# A minibinder against a RelE/ParE family toxin

The starting design is a helical, 68-residue minibinder set against a bacterial RelE/ParE family toxin from a type II toxin-antitoxin system.

Target sequence: MYLFWYTAFMSEILQTLDVRFFRTDTGREPVREWLLDLPREHKKAIGTEIKTVQFGWPIGMPVVRKLEKDLWEVRVDLGDTIARVLFTVLGNVMVLLHGFIKKSQKTPAPDLVTARRRKSELQRQLP

Starting design: EDFESRFSEFFSVKELAKKIAERLAKYKNAKYAKAILKNPDSPEAKAFYEKLEDQFKSDPDFWKVLLE

Predicted structure:
Amino acid sequence: MYLFWYTAFMSEILQTLDVRFFRTDTGREPVREWLLDLPREHKKAIGTEIKTVQFGWPIGMPVVRKLEKDLWEVRVDLGDTIARVLFTVLGNVMVLLHGFIKKSQKTPAPDLVTARRRKSELQRQLP
Amino acid sequence: EDFESRFSEFFSVKELAKKIAERLAKYKNAKYAKAILKNPDSPEAKAFYEKLEDQFKSDPDFWKVLLE
Repeated sequence: MYLFWYTAFMSEILQTLDVRFFRTDTGREPVREWLLDLPREHKKAIGTEIKTVQFGWPIGMPVVRKLEKDLWEVRVDLGDTIARVLFTVLGNVMVLLHGFIKKSQKTPAPDLVTARRRKSELQRQLP
Repeated sequence: EDFESRFSEFFSVKELAKKIAERLAKYKNAKYAKAILKNPDSPEAKAFYEKLEDQFKSDPDFWKVLLE
């Protein structure tokens, strides 16, 4: 029955991640603040790739690079530079930890340190 | 008032679906992703566009950031 295959196809597409901004103990959301300061074209490109990860997870290069255990980066081509959004996954939730724009192939050490710290903070907030 | 209209002006759902399908064709659900790319007006593709729109509605906080 063709309807059964259509329904099975739709069920696989519906298995997607939720997305959340990391929130500090004081209520700030650094990735939200970072996105709001970006040009509309950059926000559009970043949003498109985050939705790609939400639908395609788990997914690898060129979209997502695994940095270490429970830490990944979304790589977003902005033309003359690359946006990077560091995230972790808790259950069915993609938690956006840190965003930056740099041309380097490797994730800079300061950005890794920031994302690791926020991941640890998030894990301590778990009930 | 017209949350879907503002979203449609910012994102082309059909172009977003194509980009996602191109990514997925290499990794996950490749058969379904390739079917969407081969016939973007098929019932399968239209169902995918509808699910994308529904997911944007379910993530209102993130979506609002992108539109501001």

Every structure and binding effect described here is predicted by computation, not measured.

The binder's second helix lies along the target helix bearing Thr48, Glu49 and Phe55. Its third and fourth helices cover target Phe9 and its neighbours, with the fourth also reaching Phe55. From the fifth helix, binder Phe62 and Val65 meet a largely hydrophobic patch around target Phe21.

## The central target helix and the Phe9 patch

Trial 1 makes K19R/R23S. Binder Lys19 rests on target Thr48, and binder Arg23 forms a salt bridge with target Glu49. Predicted affinity is essentially unchanged, so the starting design remains the incumbent, the best design so far. The new arginine still meets Thr48, while the serine only grazes target Glu49 and Thr52. The bridge seems dispensable here, unless other changes offset its loss.

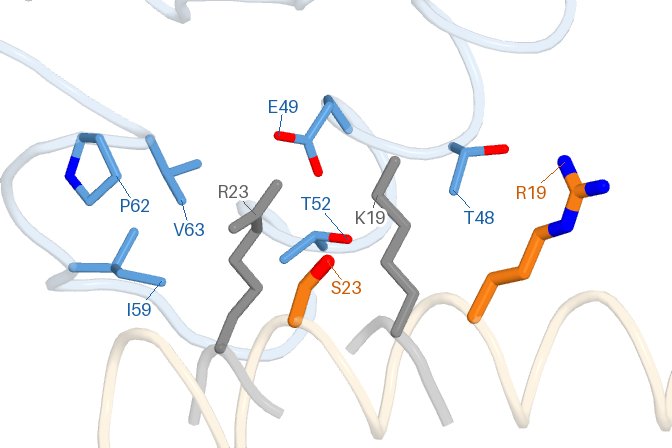
K19R/R23S near target Thr48, Glu49 and Thr52, with old side chains gray, new ones orange and target residues blue. Each close-up shows one of several predicted models, with close polar atoms joined by dashes; a bond that most other predictions lack is treated as absent in the text.

Trial 2, R23M/Y32D, replaces the same arginine and binder Tyr32, which touches target Phe9 and Glu12. Predicted affinity decreases sharply. The variant cannot be placed reliably, leaving no new contacts to interpret. Plausibly, aspartate removes aromatic cover from Phe9 and repels Glu12, though the methionine may contribute.

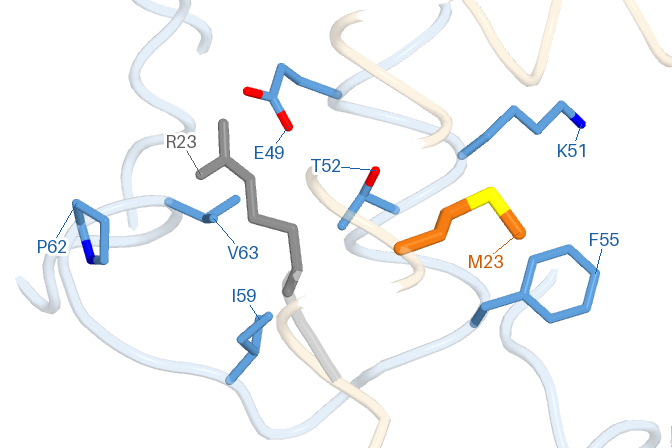
R23M, overlaid on the earlier design's pose, near target Glu49 and Thr52.

Trial 3, Y32W/K51R, changes that tyrosine along with binder Lys51, which lies against target Leu14. The predicted effect is positive, and this becomes the incumbent. Binder Trp32 spans target Phe9, Ile13 and Phe55. Binder Arg51 contacts target Ile13, Leu14 and Phe55, and hydrogen-bonds to Thr16 and the Ile13 backbone. Both the broader ring and arginine's extra hydrogen-bond donors could help.

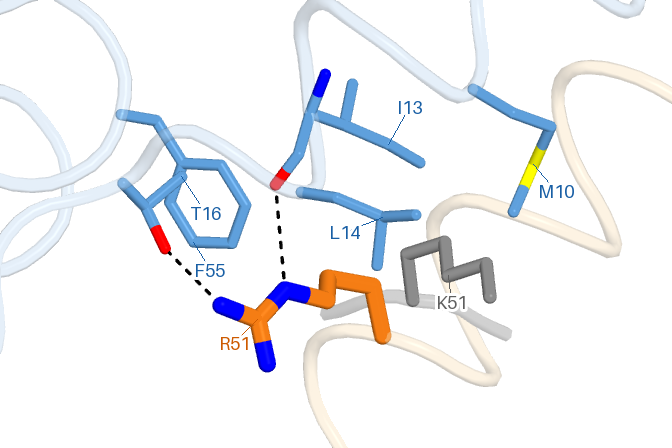
K51R beside target Ile13, Leu14, Thr16 and Phe55.

Trial 4 is Y27D/W32F. Binder Tyr27 sits in a loop against target Pro62 and Val63, while binder Trp32 links target Phe9, Ile13 and Phe55. Predicted affinity decreases. The aspartate merely brushes target Ile59, and the phenylalanine meets target Phe9, Glu12 and Ile13 but misses Phe55. Binder Lys28 also loses its hydrogen bonds to the target backbone. Reduced hydrophobic coverage at either site is a likely cause.

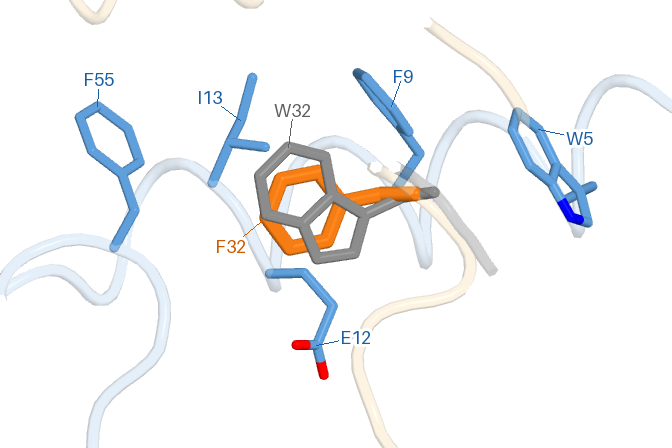
W32F among target Phe9, Glu12, Ile13 and Phe55.

## Around target Phe55

In trial 5, Y27L/F48Y alters the same loop tyrosine and binder Phe48, which leans on target Phe55. The predicted effect is negative. The leucine touches target Ile59, Pro62 and Val63, and the new tyrosine retains Phe55, so the contacts do not explain the result. Burying an unpaired hydroxyl is one possible cost.

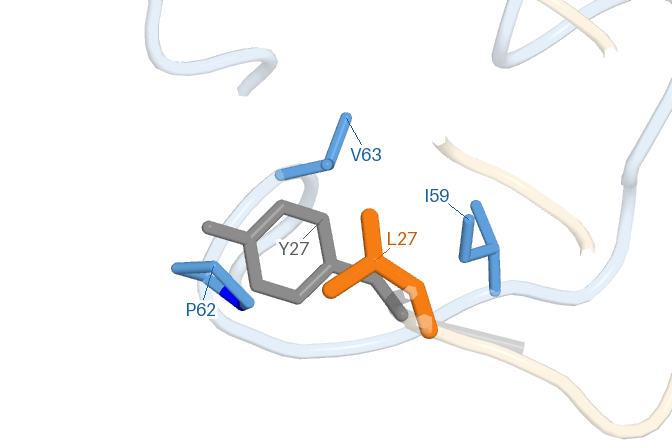
Y27L beside target Ile59, Pro62 and Val63.

Trial 6 introduces F10W/Q55W. Binder Phe10 lies against target Arg40 and Lys44, while binder Gln55 touches target Phe55 and hydrogen-bonds to target Thr16 and Lys51. Predicted affinity decreases. Binder Trp10 keeps Arg40 and a backbone hydrogen bond to Lys44 but no longer nestles against that lysine. Binder Trp55 touches more residues yet loses the glutamine's hydrogen bonds, suggesting that bulk substitutes poorly for matched polar groups.

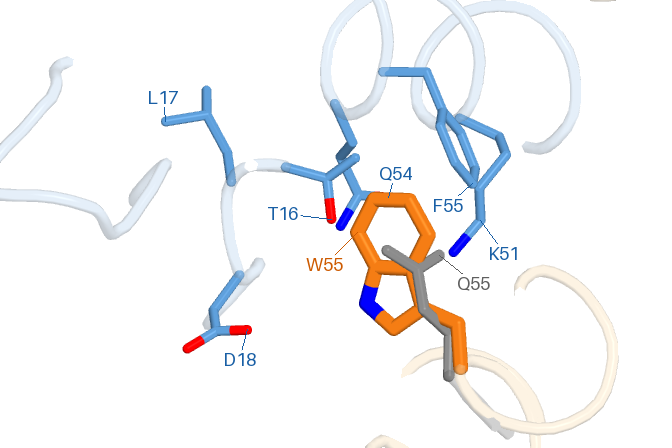
Q55W near target Thr16, Leu17, Lys51, Gln54 and Phe55.

Trial 7 combines W32Y/E44Y/A47Y/D61Q. Near the binder's Trp32, its Glu44 contacts target Trp5, Tyr6 and Phe9, and its Ala47 skims the same helix. Binder Asp61 pairs with target Arg32. Together the mutations have a negative predicted effect. Binder Tyr47 gains contact with target Met10, Ile13 and Leu14, but binder Tyr44 loses Trp5 and the glutamine loses the salt bridge. Binder Tyr32 trades packing against target Phe55 for a hydrogen bond to its backbone. Any of these losses could outweigh the gain.

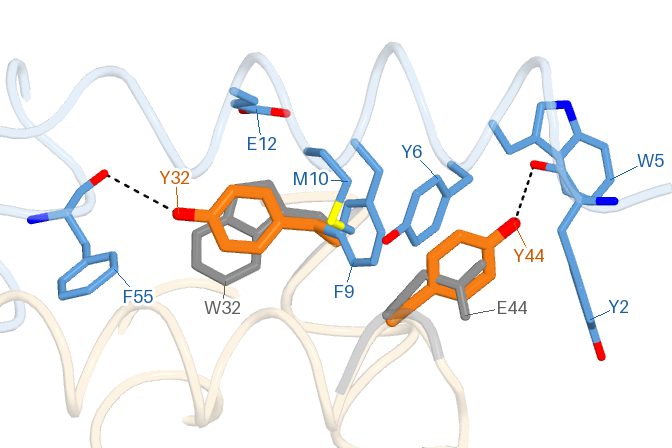
W32Y/E44Y near target Trp5, Tyr6, Phe9 and Phe55.

## The charged edge and the binder's loops

Trial 8, F11W/D59E, changes two loop residues: binder Phe11 rests on target Lys44, and binder Asp59 hardly reaches target Val19. Predicted affinity increases, and both mutations are carried forward. The tryptophan keeps the Lys44 contact. The glutamate lies against Val19, forms a salt bridge with target Lys51 and hydrogen-bonds to target Gln54. Its longer reach may help despite the nearby negative charge of target Asp18, but the larger ring could also contribute.

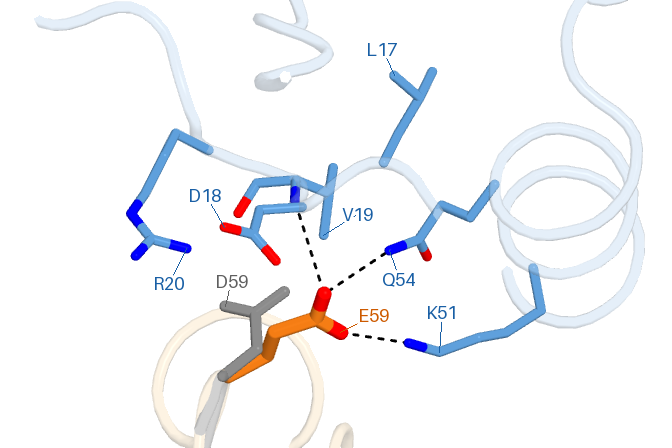
D59E near target Asp18, Val19, Lys51 and Gln54.

Trial 9 makes W32Y/R51K/E59D/D61E. Binder Trp32 and Arg51 both contact target Ile13 and Phe55, while binder Glu59 and Asp61 pair with target Lys51 and Arg32, respectively. The predicted effect is strongly negative. Binder Glu61 preserves its bridge, but Asp59 does not. The tyrosine bonds to the Phe55 backbone in place of packing, and the lysine exchanges arginine's hydrogen bonds for one to the target Leu14 backbone. Conservative substitutions can apparently add up to a large loss.

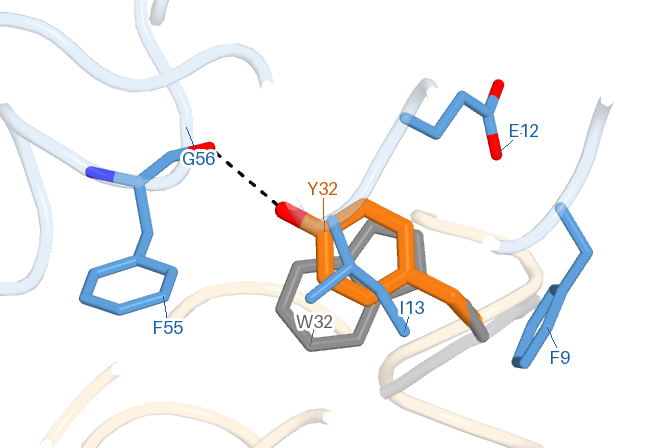
W32Y beside target Phe9, Ile13 and Phe55.

Trial 10 is R6E/F48Y/Q55K/V65Q. Binder Arg6 has no lasting target contact, binder Phe48 and Gln55 meet target Phe55, and binder Val65 sits among target Phe21, Arg32, Leu35 and Leu36. Predicted affinity decreases greatly. Binder Glu6 and Tyr48 gain no partners. The lysine pairs with target Asp18 but gives up the hydrogen bonds to target Thr16 and Lys51. Binder Gln65 loses Phe21 and Leu35, and the bridge to Arg32 disappears. A polar amide in that hydrophobic patch is one likely cost.

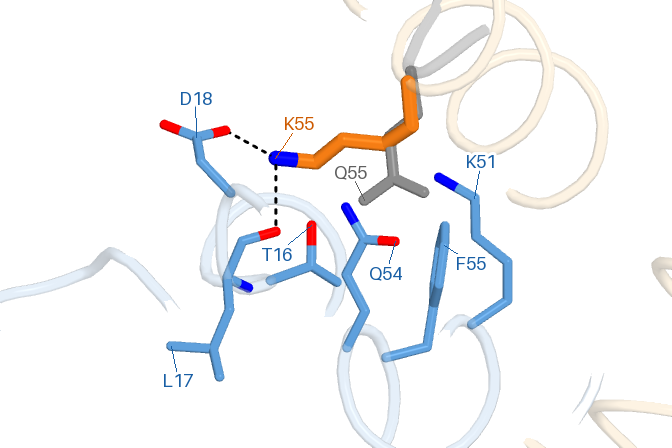
Q55K near target Thr16, Leu17, Asp18 and Lys51.

Trial 11, W32Y/E59D, repeats part of trial 9, replacing the tryptophan on target Phe55 and the glutamate paired with target Lys51. The predicted effect is negative. The tyrosine again swaps packing for a bond to the Phe55 backbone. This time the aspartate keeps the Lys51 bridge and adds one to target Arg20, so suspicion falls more on the tyrosine, though neither mutation is isolated.

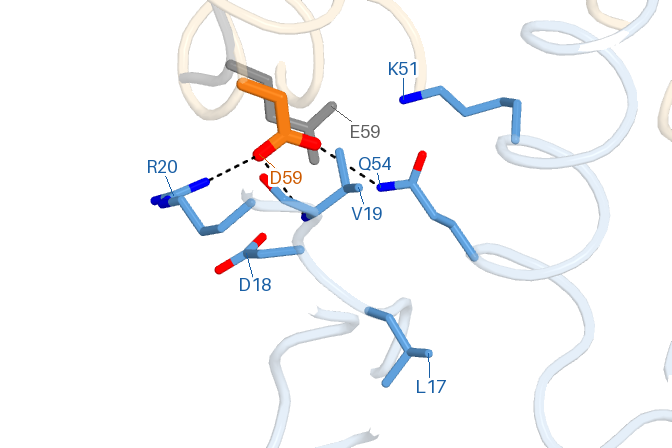
E59D among target Val19, Arg20, Lys51 and Gln54.

In trial 12, W11K/K28V replaces binder Trp11, which lies on target Lys44, and binder Lys28, which hydrogen-bonds to the backbones of target Gly56 and Pro58. Predicted affinity decreases. The new lysine finds no stable partner, perhaps repelled by Lys44, and neighbouring binder Phe10 loses contacts too. The valine touches target Ile59, but its side chain cannot supply the lost hydrogen bonds.

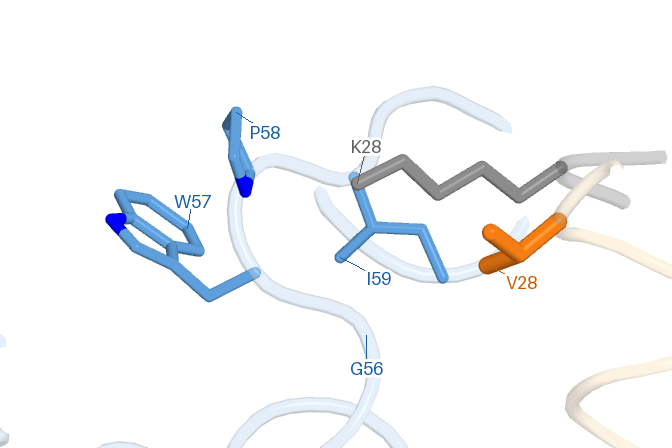
K28V beside target Gly56, Pro58 and Ile59.

Trial 13, W11F/R23K/W32Y/E59D, extends trial 11 to the binder's ring on target Lys44 and its arginine at target Glu49 and Thr52. A large decrease in predicted affinity follows. The phenylalanine and lysine retain those partners. The tyrosine behaves as before, while the aspartate pairs with target Arg20 but loses target Lys51 and Gln54. Those losses, or the smaller ring at binder position 11, may explain the steeper drop.

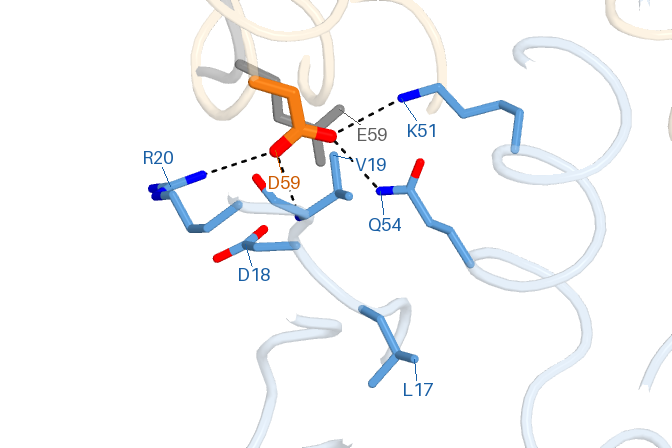
E59D near target Asp18, Val19, Arg20 and Lys51.

## Along the binder's second and fifth helices

Trial 14 makes R23K/D61E/W63Y/E68D. Binder Arg23 and Asp61 pair with target Glu49 and Arg32, while binder Trp63 and Glu68 touch target Lys51 and Leu36, respectively. Predicted affinity increases, and all four mutations enter the incumbent. Both salt bridges persist, the tyrosine has no steady partner, and the aspartate makes a backbone hydrogen bond with target Lys43. Elsewhere, binder Arg51 and Gln55 gain bonds to the target backbone, and binder Phe48 reaches target Ile13. The benefit may come from a subtle reseating of the fourth helix.

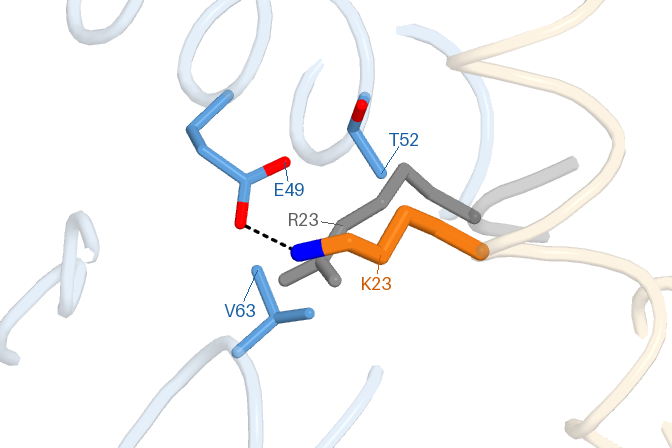
R23K near target Glu49, Thr52 and Val63.

Trial 15, L16F/K64E, changes binder Leu16, which rests on target Thr48, and binder Lys64, which has no consistent target contact. The predicted effect is negative. The phenylalanine adds contact with target Lys51 and the glutamate stays unengaged, but binder Trp32 loses target Phe55. The larger ring may shift the binder, or the added negative charge may be unwelcome now that binder Glu61 lies near target Glu29.

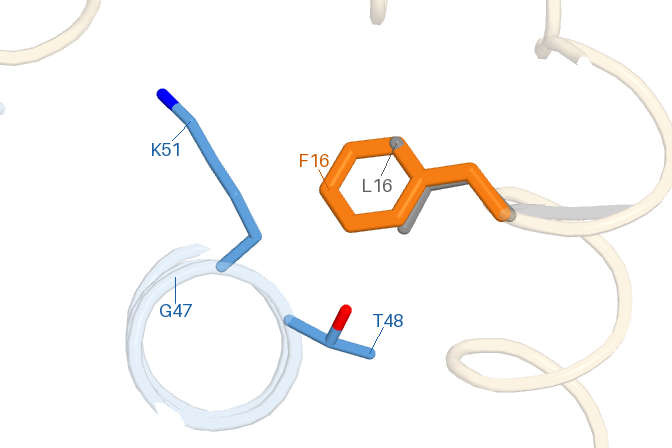
L16F beside target Gly47, Thr48 and Lys51.

Trial 16 combines K23Q/Y27P/E44D/F56R. Binder Lys23 pairs with target Glu49, and binder Tyr27 hydrogen-bonds to the backbones of target Gly60, Met61 and Val63. Binder Glu44 meets target Tyr2, Tyr6 and Phe9, and binder Phe56 lies against target Lys51. Predicted affinity decreases steeply. The glutamine touches only target Thr52, the aspartate keeps only Phe9, and neither proline nor arginine holds a contact. Losses at several sites probably compound, and the arginine may also repel Lys51.

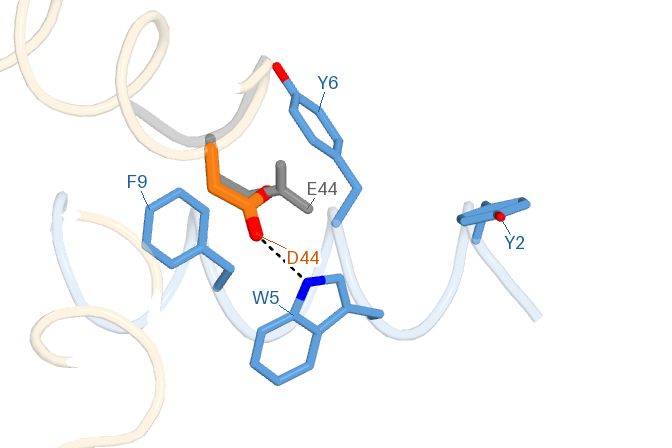
E44D near target Tyr2, Trp5, Tyr6 and Phe9.

Trial 17 is I20A/N29M. Binder Ile20 lightly contacts target Thr48, Lys51 and Thr52, and binder Asn29 hydrogen-bonds to the target Pro58 backbone. The predicted effect is strongly negative. The alanine meets Thr52, the methionine loses the bond, and binder Trp32 slips off target Phe55. Isoleucine may support the binder's own fold, while asparagine may anchor its loop.

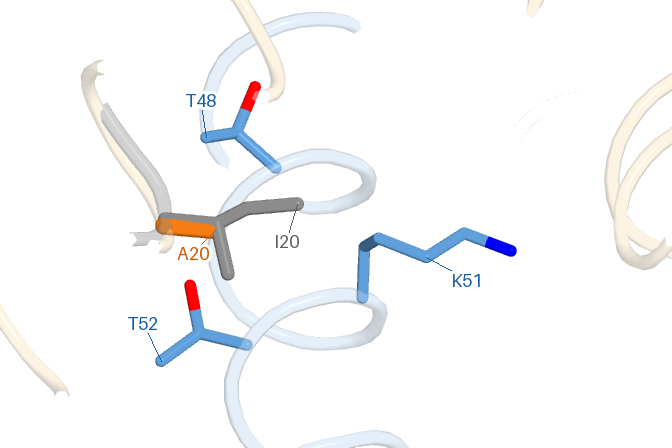
I20A beside target Thr48, Lys51 and Thr52.

## The whole interface

The best design is the incumbent from trial 14. It carries F11W/R23K/Y32W/K51R/D59E/D61E/W63Y/E68D, and its predicted affinity is far above that of the start.

Final design: EDFESRFSEFWSVKELAKKIAEKLAKYKNAKWAKAILKNPDSPEAKAFYERLEDQFKSEPEFYKVLLD

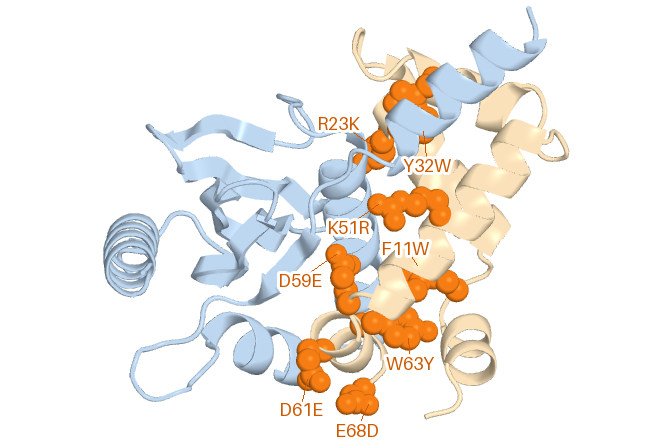
The final complex, with the target pale blue, the binder pale orange and side chains that differ from the start as orange spheres.

Because the mutations came in groups, preferences at single positions are inferences. The predictions favor broad hydrophobic cover over target Phe9, Ile13 and Phe55, supplied by binder Trp32, Phe48 and Leu52. They also favor nonpolar residues, such as binder Phe62 and Val65, at the target Phe21 patch, and aromatic rings, such as binder Phe10 and Trp11, against target Lys44.

Around these patches, the favored binder has Arg51 and Gln55 bonding to target Thr16 and the nearby backbone, and Tyr27 and Asn29 bonding to the target loop from Pro58 to Val63. Acidic residues at binder positions 59 and 61 complement target Lys51 and Arg32. A positive charge at binder position 23 suits target Glu49 but appears less essential.

The predictions disfavor designs that shrink binder Trp32 or Ile20, enlarge binder Leu16, add polarity at binder positions 48 or 65, put positive charge at binder positions 11 or 56 beside target lysines, or trade hydrogen-bonding side chains for bulk alone.